# Designing a minibinder against a cyclophilin TM1367-like protein

Our target is a cyclophilin TM1367-like domain-containing protein.

Target sequence: MKITIAIEDEEFAATFTKEFSPKTVEKIVDSLPIESEVMTWGDEVYFDIPVEMEEENAKETVSKGDLGYWPAGRTLCIFYGKTPLSESEENIIPASAVNIVGRIAEPDRLKRIDPKGGERIRVSEWY

Starting minibinder sequence: MAEEVKEIVDYLRKNIPPAKALDITMIMMRAIRKYVPKDSVEGNKAFEILSDFQDELVEKIKQ

In silico complex, binder last:
Amino acid sequence: MKITIAIEDEEFAATFTKEFSPKTVEKIVDSLPIESEVMTWGDEVYFDIPVEMEEENAKETVSKGDLGYWPAGRTLCIFYGKTPLSESEENIIPASAVNIVGRIAEPDRLKRIDPKGGERIRVSEWY
Amino acid sequence: MAEEVKEIVDYLRKNIPPAKALDITMIMMRAIRKYVPKDSVEGNKAFEILSDFQDELVEKIKQ
Repeated sequence: MKITIAIEDEEFAATFTKEFSPKTVEKIVDSLPIESEVMTWGDEVYFDIPVEMEEENAKETVSKGDLGYWPAGRTLCIFYGKTPLSESEENIIPASAVNIVGRIAEPDRLKRIDPKGGERIRVSEWY
Repeated sequence: MAEEVKEIVDYLRKNIPPAKALDITMIMMRAIRKYVPKDSVEGNKAFEILSDFQDELVEKIKQ
């Protein structure tokens, strides 16, 4: 499913995929559009979403560009580089396991924007 | 609120495994940003205490 992720005035193309966490993805899609506020942790943004979901094939490592859902925090996460736990961009380690739900285009552009926390974020269907 | 957060951090450091304490710490930091006015002196002190503890936990986990 094609979606738009907007951080303030910066839009990113993204996709949800049911390959790993189909029930999580369905709940997120049913909640669109989502508006929230960015938090950061290294080269990760995360934000509250109105979705409660347990672990669903959760992964302890992720790839640059992954979208993940963090069950304990009830947040959607965008990984665009190293977290503080990561030794490289080739093996990104979230704080705890996440349900993989999709990918964002242009993760290097997100890194260059360098969000600081507090930015408005919107997730919506792509038109 | 800063004093209460310092007491919680002391409890987490002593009693909770670092990885789980990190999850709890990040949840508390997000709650402060969501519910506490950004110009609150007590809120900003509490956030700094949690941010410092987050860094401490990351270093422990990487060992």

Every structure here is predicted, and every outcome reflects a computed score for the interface rather than a measurement.

## Trial 1

We begin with three binder mutations: glutamate in place of Leu22, glutamine in place of Met26 and histidine in place of Ile27. The result is far inferior by the score. The original side chains, on the binder's second helix, cover the target's Trp41, Tyr46, Trp70, Ala72 and Ala95. The variant cannot be placed with confidence, plausibly because polar groups suit this largely aromatic surface poorly.

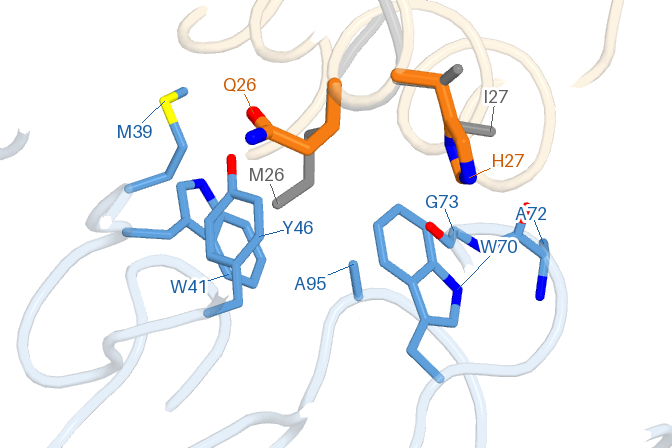
Glutamine in place of Met26 and histidine in place of Ile27, overlaid on the earlier pose near target Trp41, Tyr46 and Trp70, with old side chains gray, new ones orange and target residues blue. Dashes in these pictures mark polar contacts in a single prediction; a bond that most other predictions lack is treated as absent in the text.

## Trial 2

On the third helix, we try isoleucine in place of Gln54, threonine in place of Val58 and arginine in place of Lys62. Together they are predicted to be severely damaging. In the starting design, Gln54 grazes the target's Trp41, while Val58 and Lys62 hold the target loop carrying Pro84 and Leu85. No reliable complex emerges, and we cannot say which mutation is responsible.

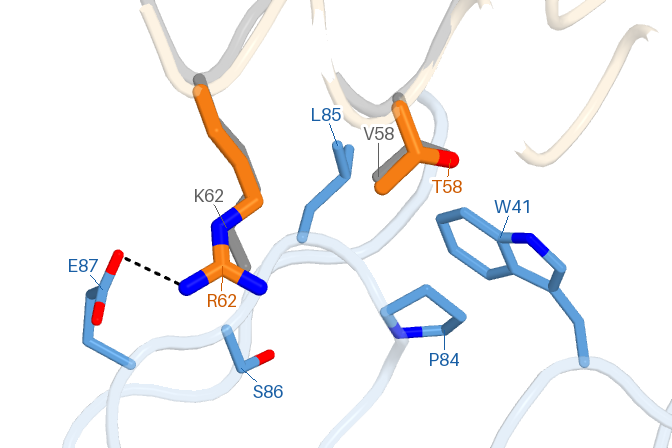
Arginine in place of Lys62 and threonine in place of Val58, beside target Pro84, Leu85 and Glu87.

## Trial 3

Next come phenylalanine in place of Asp23, leucine in place of Arg33 and phenylalanine in place of Ile61. By the score, this is much inferior to the start. Asp23 hydrogen-bonds to target Ser96, Arg33 lies against target Met39, and Ile61 meets target Leu85. A phenyl ring cannot supply that hydrogen bond, though the variant's placement is too uncertain to show new contacts.

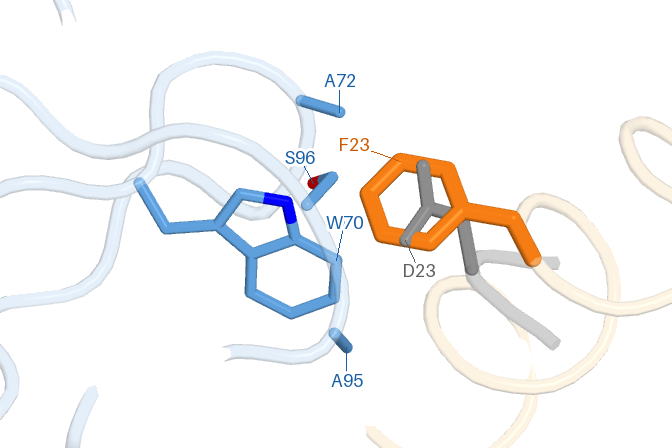
Phenylalanine in place of Asp23, overlaid on the earlier pose near target Trp70 and Ser96.

## Trial 4

Now take tyrosine in place of Met26, glycine in place of Arg30 and valine in place of Ile61. The predicted damage is large, and no convincing pose remains. Glycine removes the side chain that forms a salt bridge with target Asp48, and it tends to loosen helices. Tyrosine might also crowd the target's aromatic rings where flexible methionine fits.

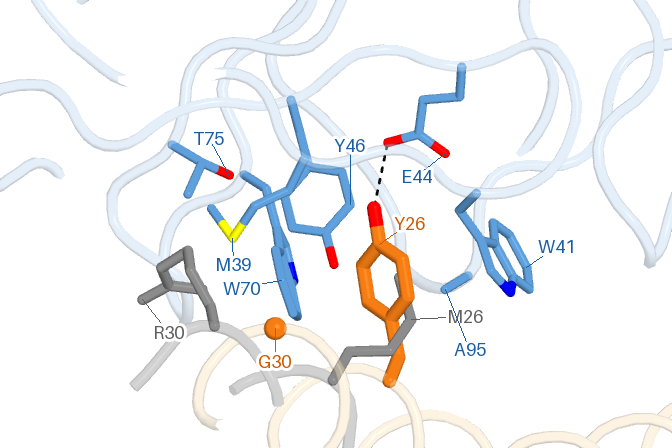
Tyrosine in place of Met26 and glycine in place of Arg30, near target Trp41, Tyr46 and Thr75.

## Trial 5

Here is a single mutation, glutamate in place of Lys62, and it is predicted to be highly damaging. The lysine does three jobs on the target: it hydrogen-bonds to the Pro84 backbone, rests on Leu85 and pairs with Glu87. We get no dependable pose for the variant, but swapping attraction to Glu87 for repulsion is a reasonable explanation.

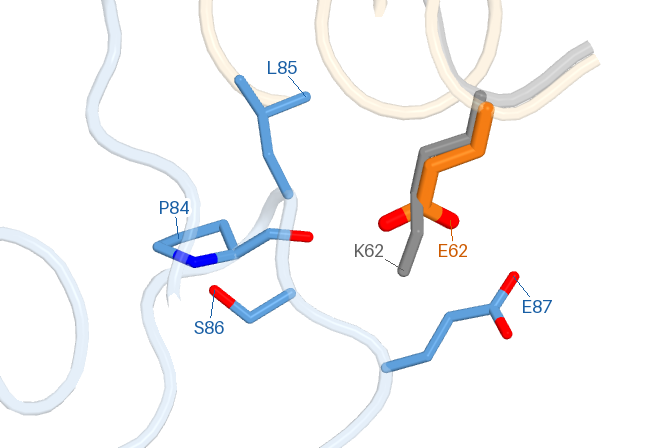
Glutamate in place of Lys62, beside target Pro84, Leu85 and Glu87.

## Trial 6

We combine glutamine in place of Leu22, alanine in place of Ile27 and tyrosine in place of Arg30. This variant is far inferior by the score, with no settled position on the target. It gives up nonpolar bulk facing the target's Trp41 and Trp70, along with the charge facing its Asp48. Any of those losses could matter.

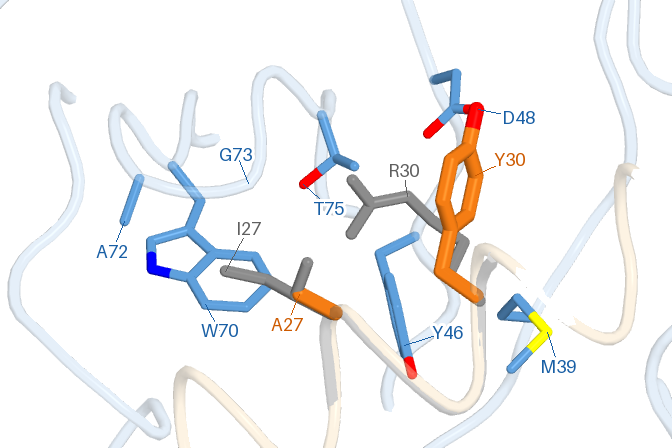
Tyrosine in place of Arg30 and alanine in place of Ile27, overlaid on the earlier pose near target Asp48 and Trp70.

## Trial 7

Glutamate in place of Asp23 is predicted to be advantageous. The charge is the same, but the side chain is one carbon longer. It keeps the hydrogen bond to target Ser96 and shifts its packing from the target's Trp70 to Ala72 and Ser96. That extra reach seems to help, even though binder Ile27 loses target Trp70 and binder Arg30 loses packing against target Gly73 and Thr75. This becomes the current lead.

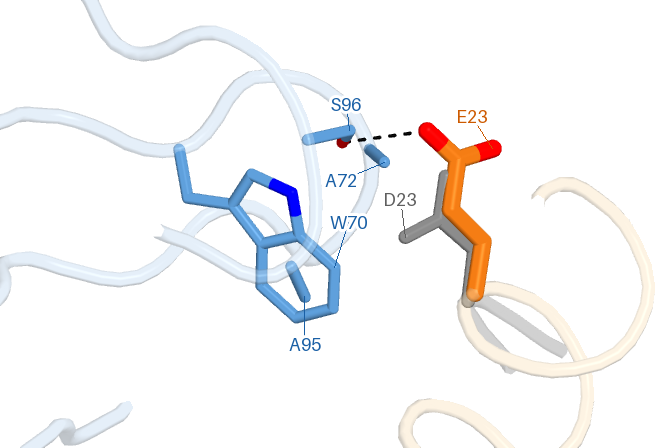
Glutamate in place of Asp23, near target Trp70, Ala72 and Ser96.

## Trial 8

What about glycine in place of Glu23? It is inferior to the current lead by the score. Glycine only brushes target Trp70 and gives up the contacts with target Ala72 and Ser96. Binder Ile27 regains Trp70, but that apparently cannot make up for the missing side chain.

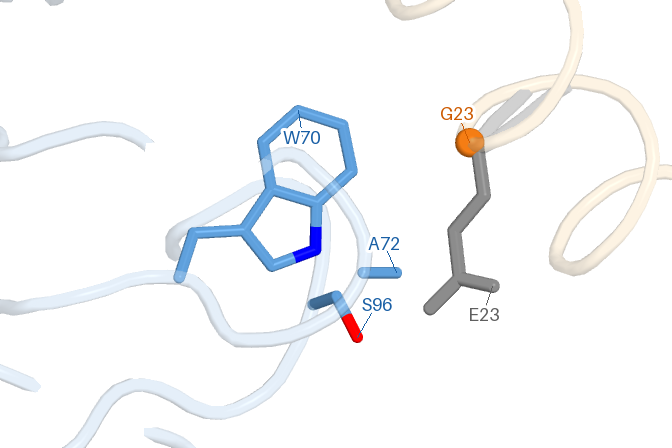
Glycine in place of Glu23, near target Trp70, Ala72 and Ser96.

## Trial 9

Next we have leucine in place of Arg30, proline in place of the binder's Val41 and arginine in place of Gln54. The combination is far superior by the score, and all three carry forward in the current lead.

Leu30 trades arginine's contacts with the target's Met39, Asp48 and Gly73, salt bridge included, for packing against its Tyr46 and Thr75. Arg54 lies against target Trp41, which glutamine hardly reached, and binder Val58 now meets that ring too. Leucine suits a nonpolar surface, and arginine often sits well on aromatic rings, so both may contribute. Binder position 41 makes no consistent target contact before or after. We cannot divide the credit among the three.

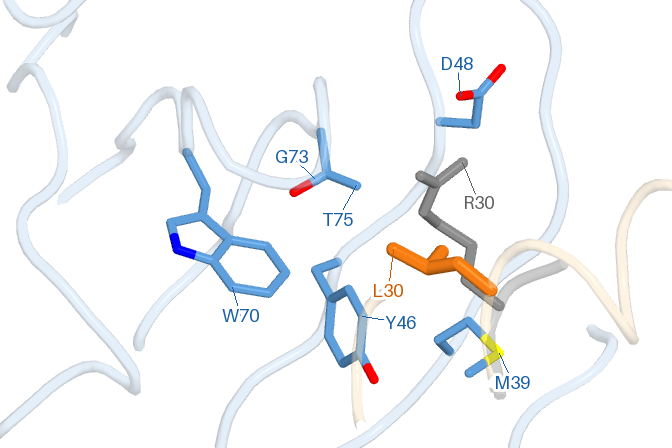
Leucine in place of Arg30, near target Tyr46, Asp48 and Thr75.

## Trial 10

Consider arginine in place of Glu23, arginine in place of Lys34 and glutamine in place of Val58. These are predicted to be strongly damaging. Arg23 still touches target Ser96 but loses the hydrogen bond, while Arg34 preserves the salt bridge to target Asp48. Gln58 gains a hydrogen bond to target Trp41 but leaves target Leu85, and binder Lys62 loses its polar links to target Pro84 and Glu87. The new bond seems a poor exchange for the old ones.

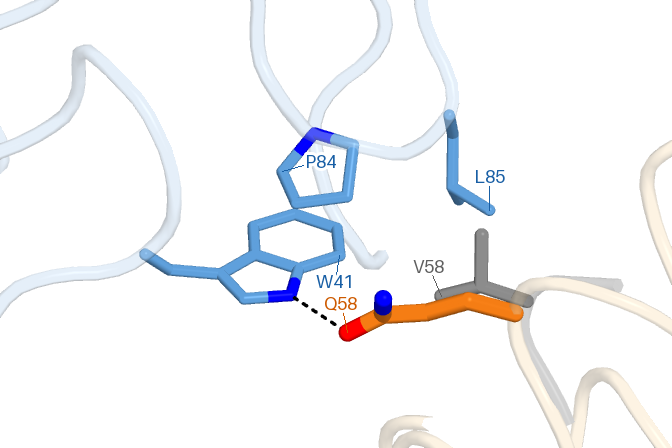
Glutamine in place of Val58, near target Trp41, Pro84 and Leu85.

## Trial 11

With phenylalanine in place of Met29, the design is much inferior by the score. Methionine scarcely reaches target Met39, whereas the ring packs against it. Binder Glu23 and Ile27 also gain target Trp70, and binder Arg33 gains target Glu37. These contacts do not explain the result, so more contact alone is no guarantee of improvement.

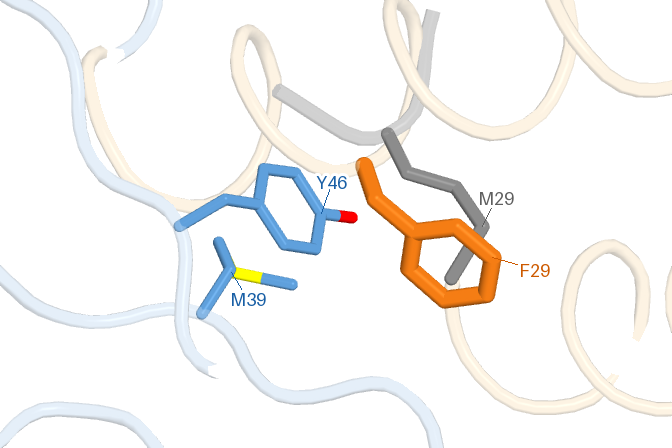
Phenylalanine in place of Met29, near target Met39 and Tyr46.

## Trial 12

Aspartate in place of Glu23 restores the starting residue and is predicted to be damaging. The hydrogen bond to target Ser96 survives, but packing moves from the target's Ala72 and Ser96 back to Trp70. Glutamate has now outranked aspartate in two backgrounds, which suggests that length matters here.

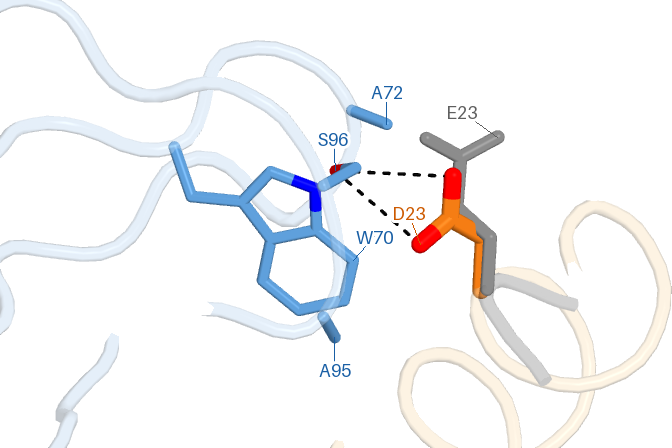
Aspartate in place of Glu23, near target Trp70, Ala72 and Ser96.

## Trial 13

We turn to alanine in place of Leu22, histidine in place of Lys38 and methionine in place of Phe47. The score rates this set inferior. Alanine no longer reaches target Trp41 or Ala95, and methionine only skims target Met39, where phenylalanine packed. In the binder's loop, histidine replaces the salt bridge to target Glu37 with a hydrogen bond and packing. Thinner nonpolar contact is one possible cause.

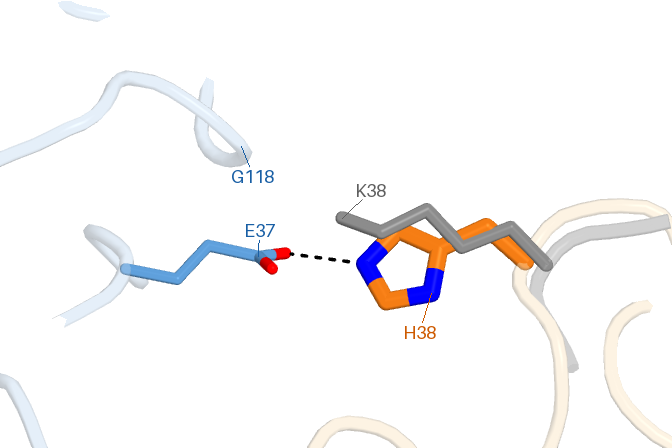
Histidine in place of Lys38, near target Glu37 and Gly118.

## Trial 14

This trial puts serine in place of Met26, phenylalanine in place of Lys34 and arginine in place of Lys62. Heavy damage is predicted, and the arrangement of the complex becomes uncertain. In the current lead, Met26 nestles among the target's Trp41, Tyr46, Trp70 and Ala95, a space serine is probably too small and polar to fill. Phenylalanine also cannot keep the salt bridge to target Asp48.

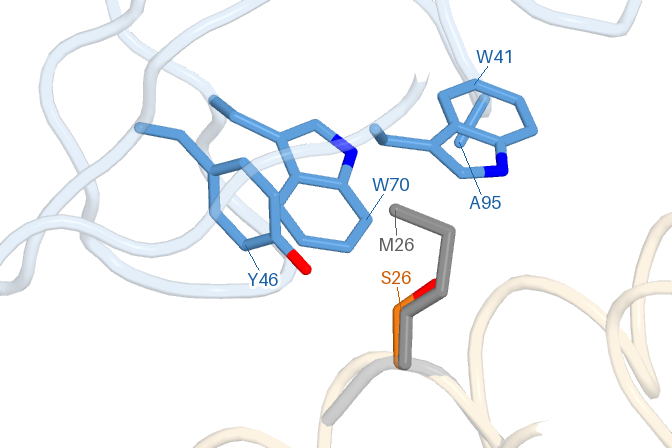
Serine in place of Met26, overlaid on the earlier pose among target Trp41, Tyr46, Trp70 and Ala95.

## Trial 15

Now we test isoleucine in place of Lys38, leucine in place of Arg54 and methionine in place of Val58. The outcome is far inferior by the score. Ile38 forfeits the salt bridge to target Glu37, Leu54 hardly meets target Trp41, and Met58 misses target Leu85. Binder Lys62 also loses its pairing with target Glu87. Nonpolar replacements appear to offer little when they miss their partners.

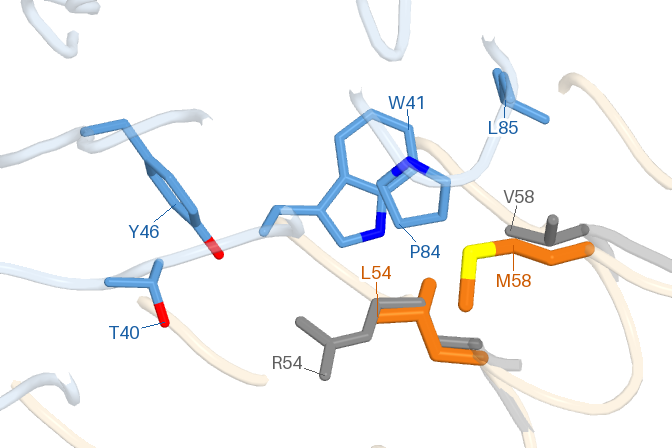
Methionine in place of Val58 and leucine in place of Arg54, near target Trp41, Pro84 and Leu85.

## Trial 16

Aspartate in place of Ile27 is predicted to be very damaging. It forms a new salt bridge with target Arg74 but abandons isoleucine's packing against target Ala72. A charged group pays a price for shedding water near a nonpolar surface, and this bridge may not repay it.

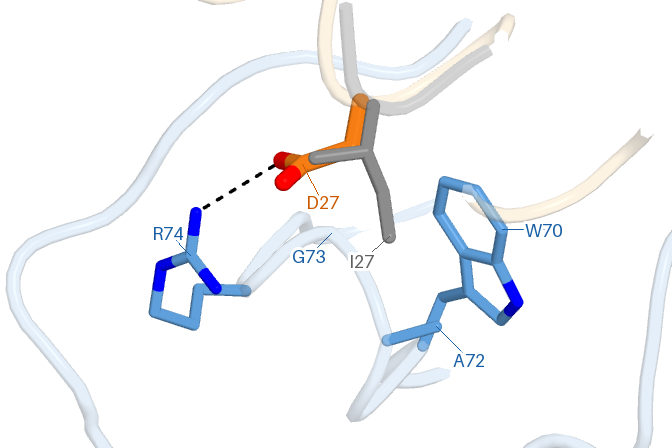
Aspartate in place of Ile27, near target Trp70, Ala72 and Arg74.

## Trial 17

Leucine in place of Arg33, this time alone, is greatly inferior by the score. Arginine rests against target Met39, while the variant finds no trustworthy pose. Leucine would ordinarily suit a methionine neighbor, so that contact leaves the result unexplained. Arginine's reach or charge may matter.

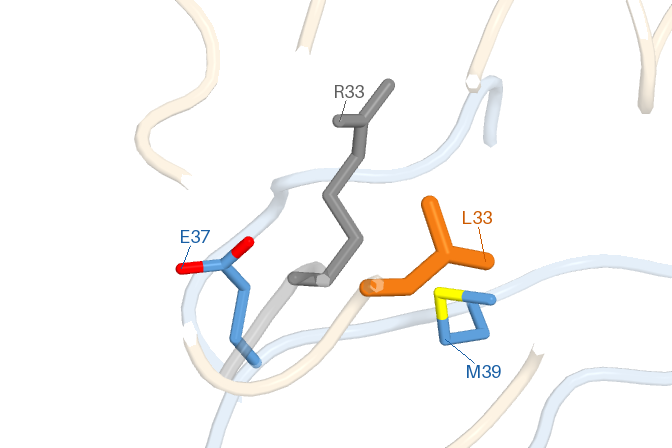
Leucine in place of Arg33, overlaid on the earlier pose near target Glu37 and Met39.

## Trial 18

And asparagine in place of Leu30? It is predicted to be damaging. The side chain leaves the target's Tyr46 and Thr75 and touches its Met39 instead. Since the two residues are similar in size, leucine's nonpolar character probably helps, although this does not isolate its share of the gain in trial 9.

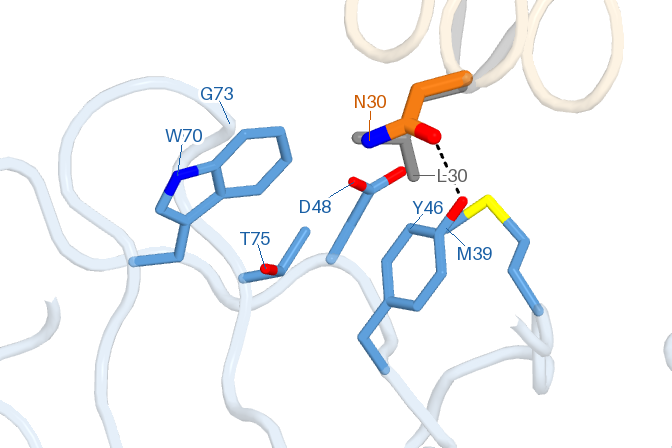
Asparagine in place of Leu30, near target Met39, Tyr46 and Thr75.

## Trial 19

Take glutamine in place of Leu22, phenylalanine in place of Met29 and serine in place of Ile61. This design is far inferior by the score and cannot be positioned reliably. Polar groups replace nonpolar ones that met the target's Trp41, Ala95 and Leu85. But Phe29 was already very damaging alone, so we cannot assume the polar changes are to blame.

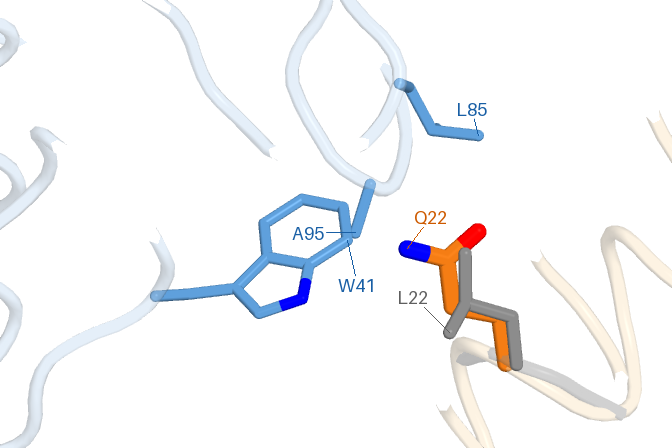
Glutamine in place of Leu22, overlaid on the earlier pose near target Trp41, Leu85 and Ala95.

## What the predictions favor

The best design is the one from trial 9, far superior to the start by the score and with a confidently predicted interface. It carries Glu23, Leu30, Pro41 and Arg54.

Final minibinder sequence: MAEEVKEIVDYLRKNIPPAKALEITMIMMLAIRKYVPKDSPEGNKAFEILSDFRDELVEKIKQ

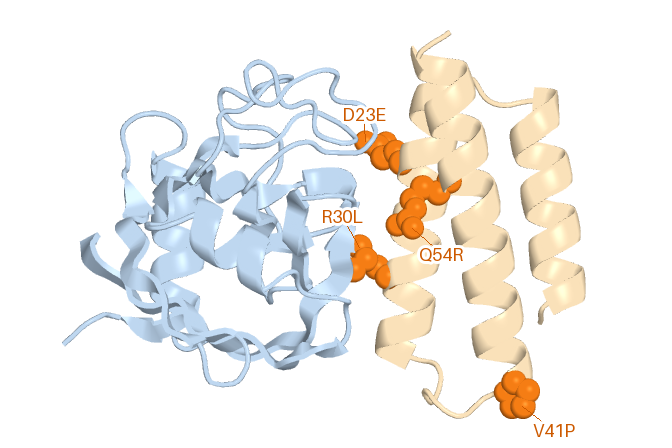
The whole final complex, with the target pale blue, the binder pale orange and side chains that differ from the start as orange spheres.

So what does this target want? The predictions favor nonpolar side chains at binder positions 22, 26, 27 and 30, covering the surface around the target's Trp41, Tyr46, Trp70 and Ala72. Single mutations support Ile27 and Leu30, while the case for Leu22 and Met26 rests on combinations. Beside them, position 23 does best with glutamate, long enough to meet target Ala72 while hydrogen-bonding to target Ser96.

On the binder's third helix, the favored arrangement has Arg54 against target Trp41, nonpolar Val58 and Ile61 against target Leu85, and positive Lys62 opposite target Glu87. Elsewhere, binder Lys34 and Lys38 pair with target Asp48 and Glu37, and binder Arg33 and Phe47 cover target Met39.

The predictions argue against an acid at binder position 27 or 62, a shorter side chain at 23, phenylalanine at 29, asparagine at 30 and leucine at 33. They favor keeping the nonpolar packing and its charged border intact over adding a new bond at their expense.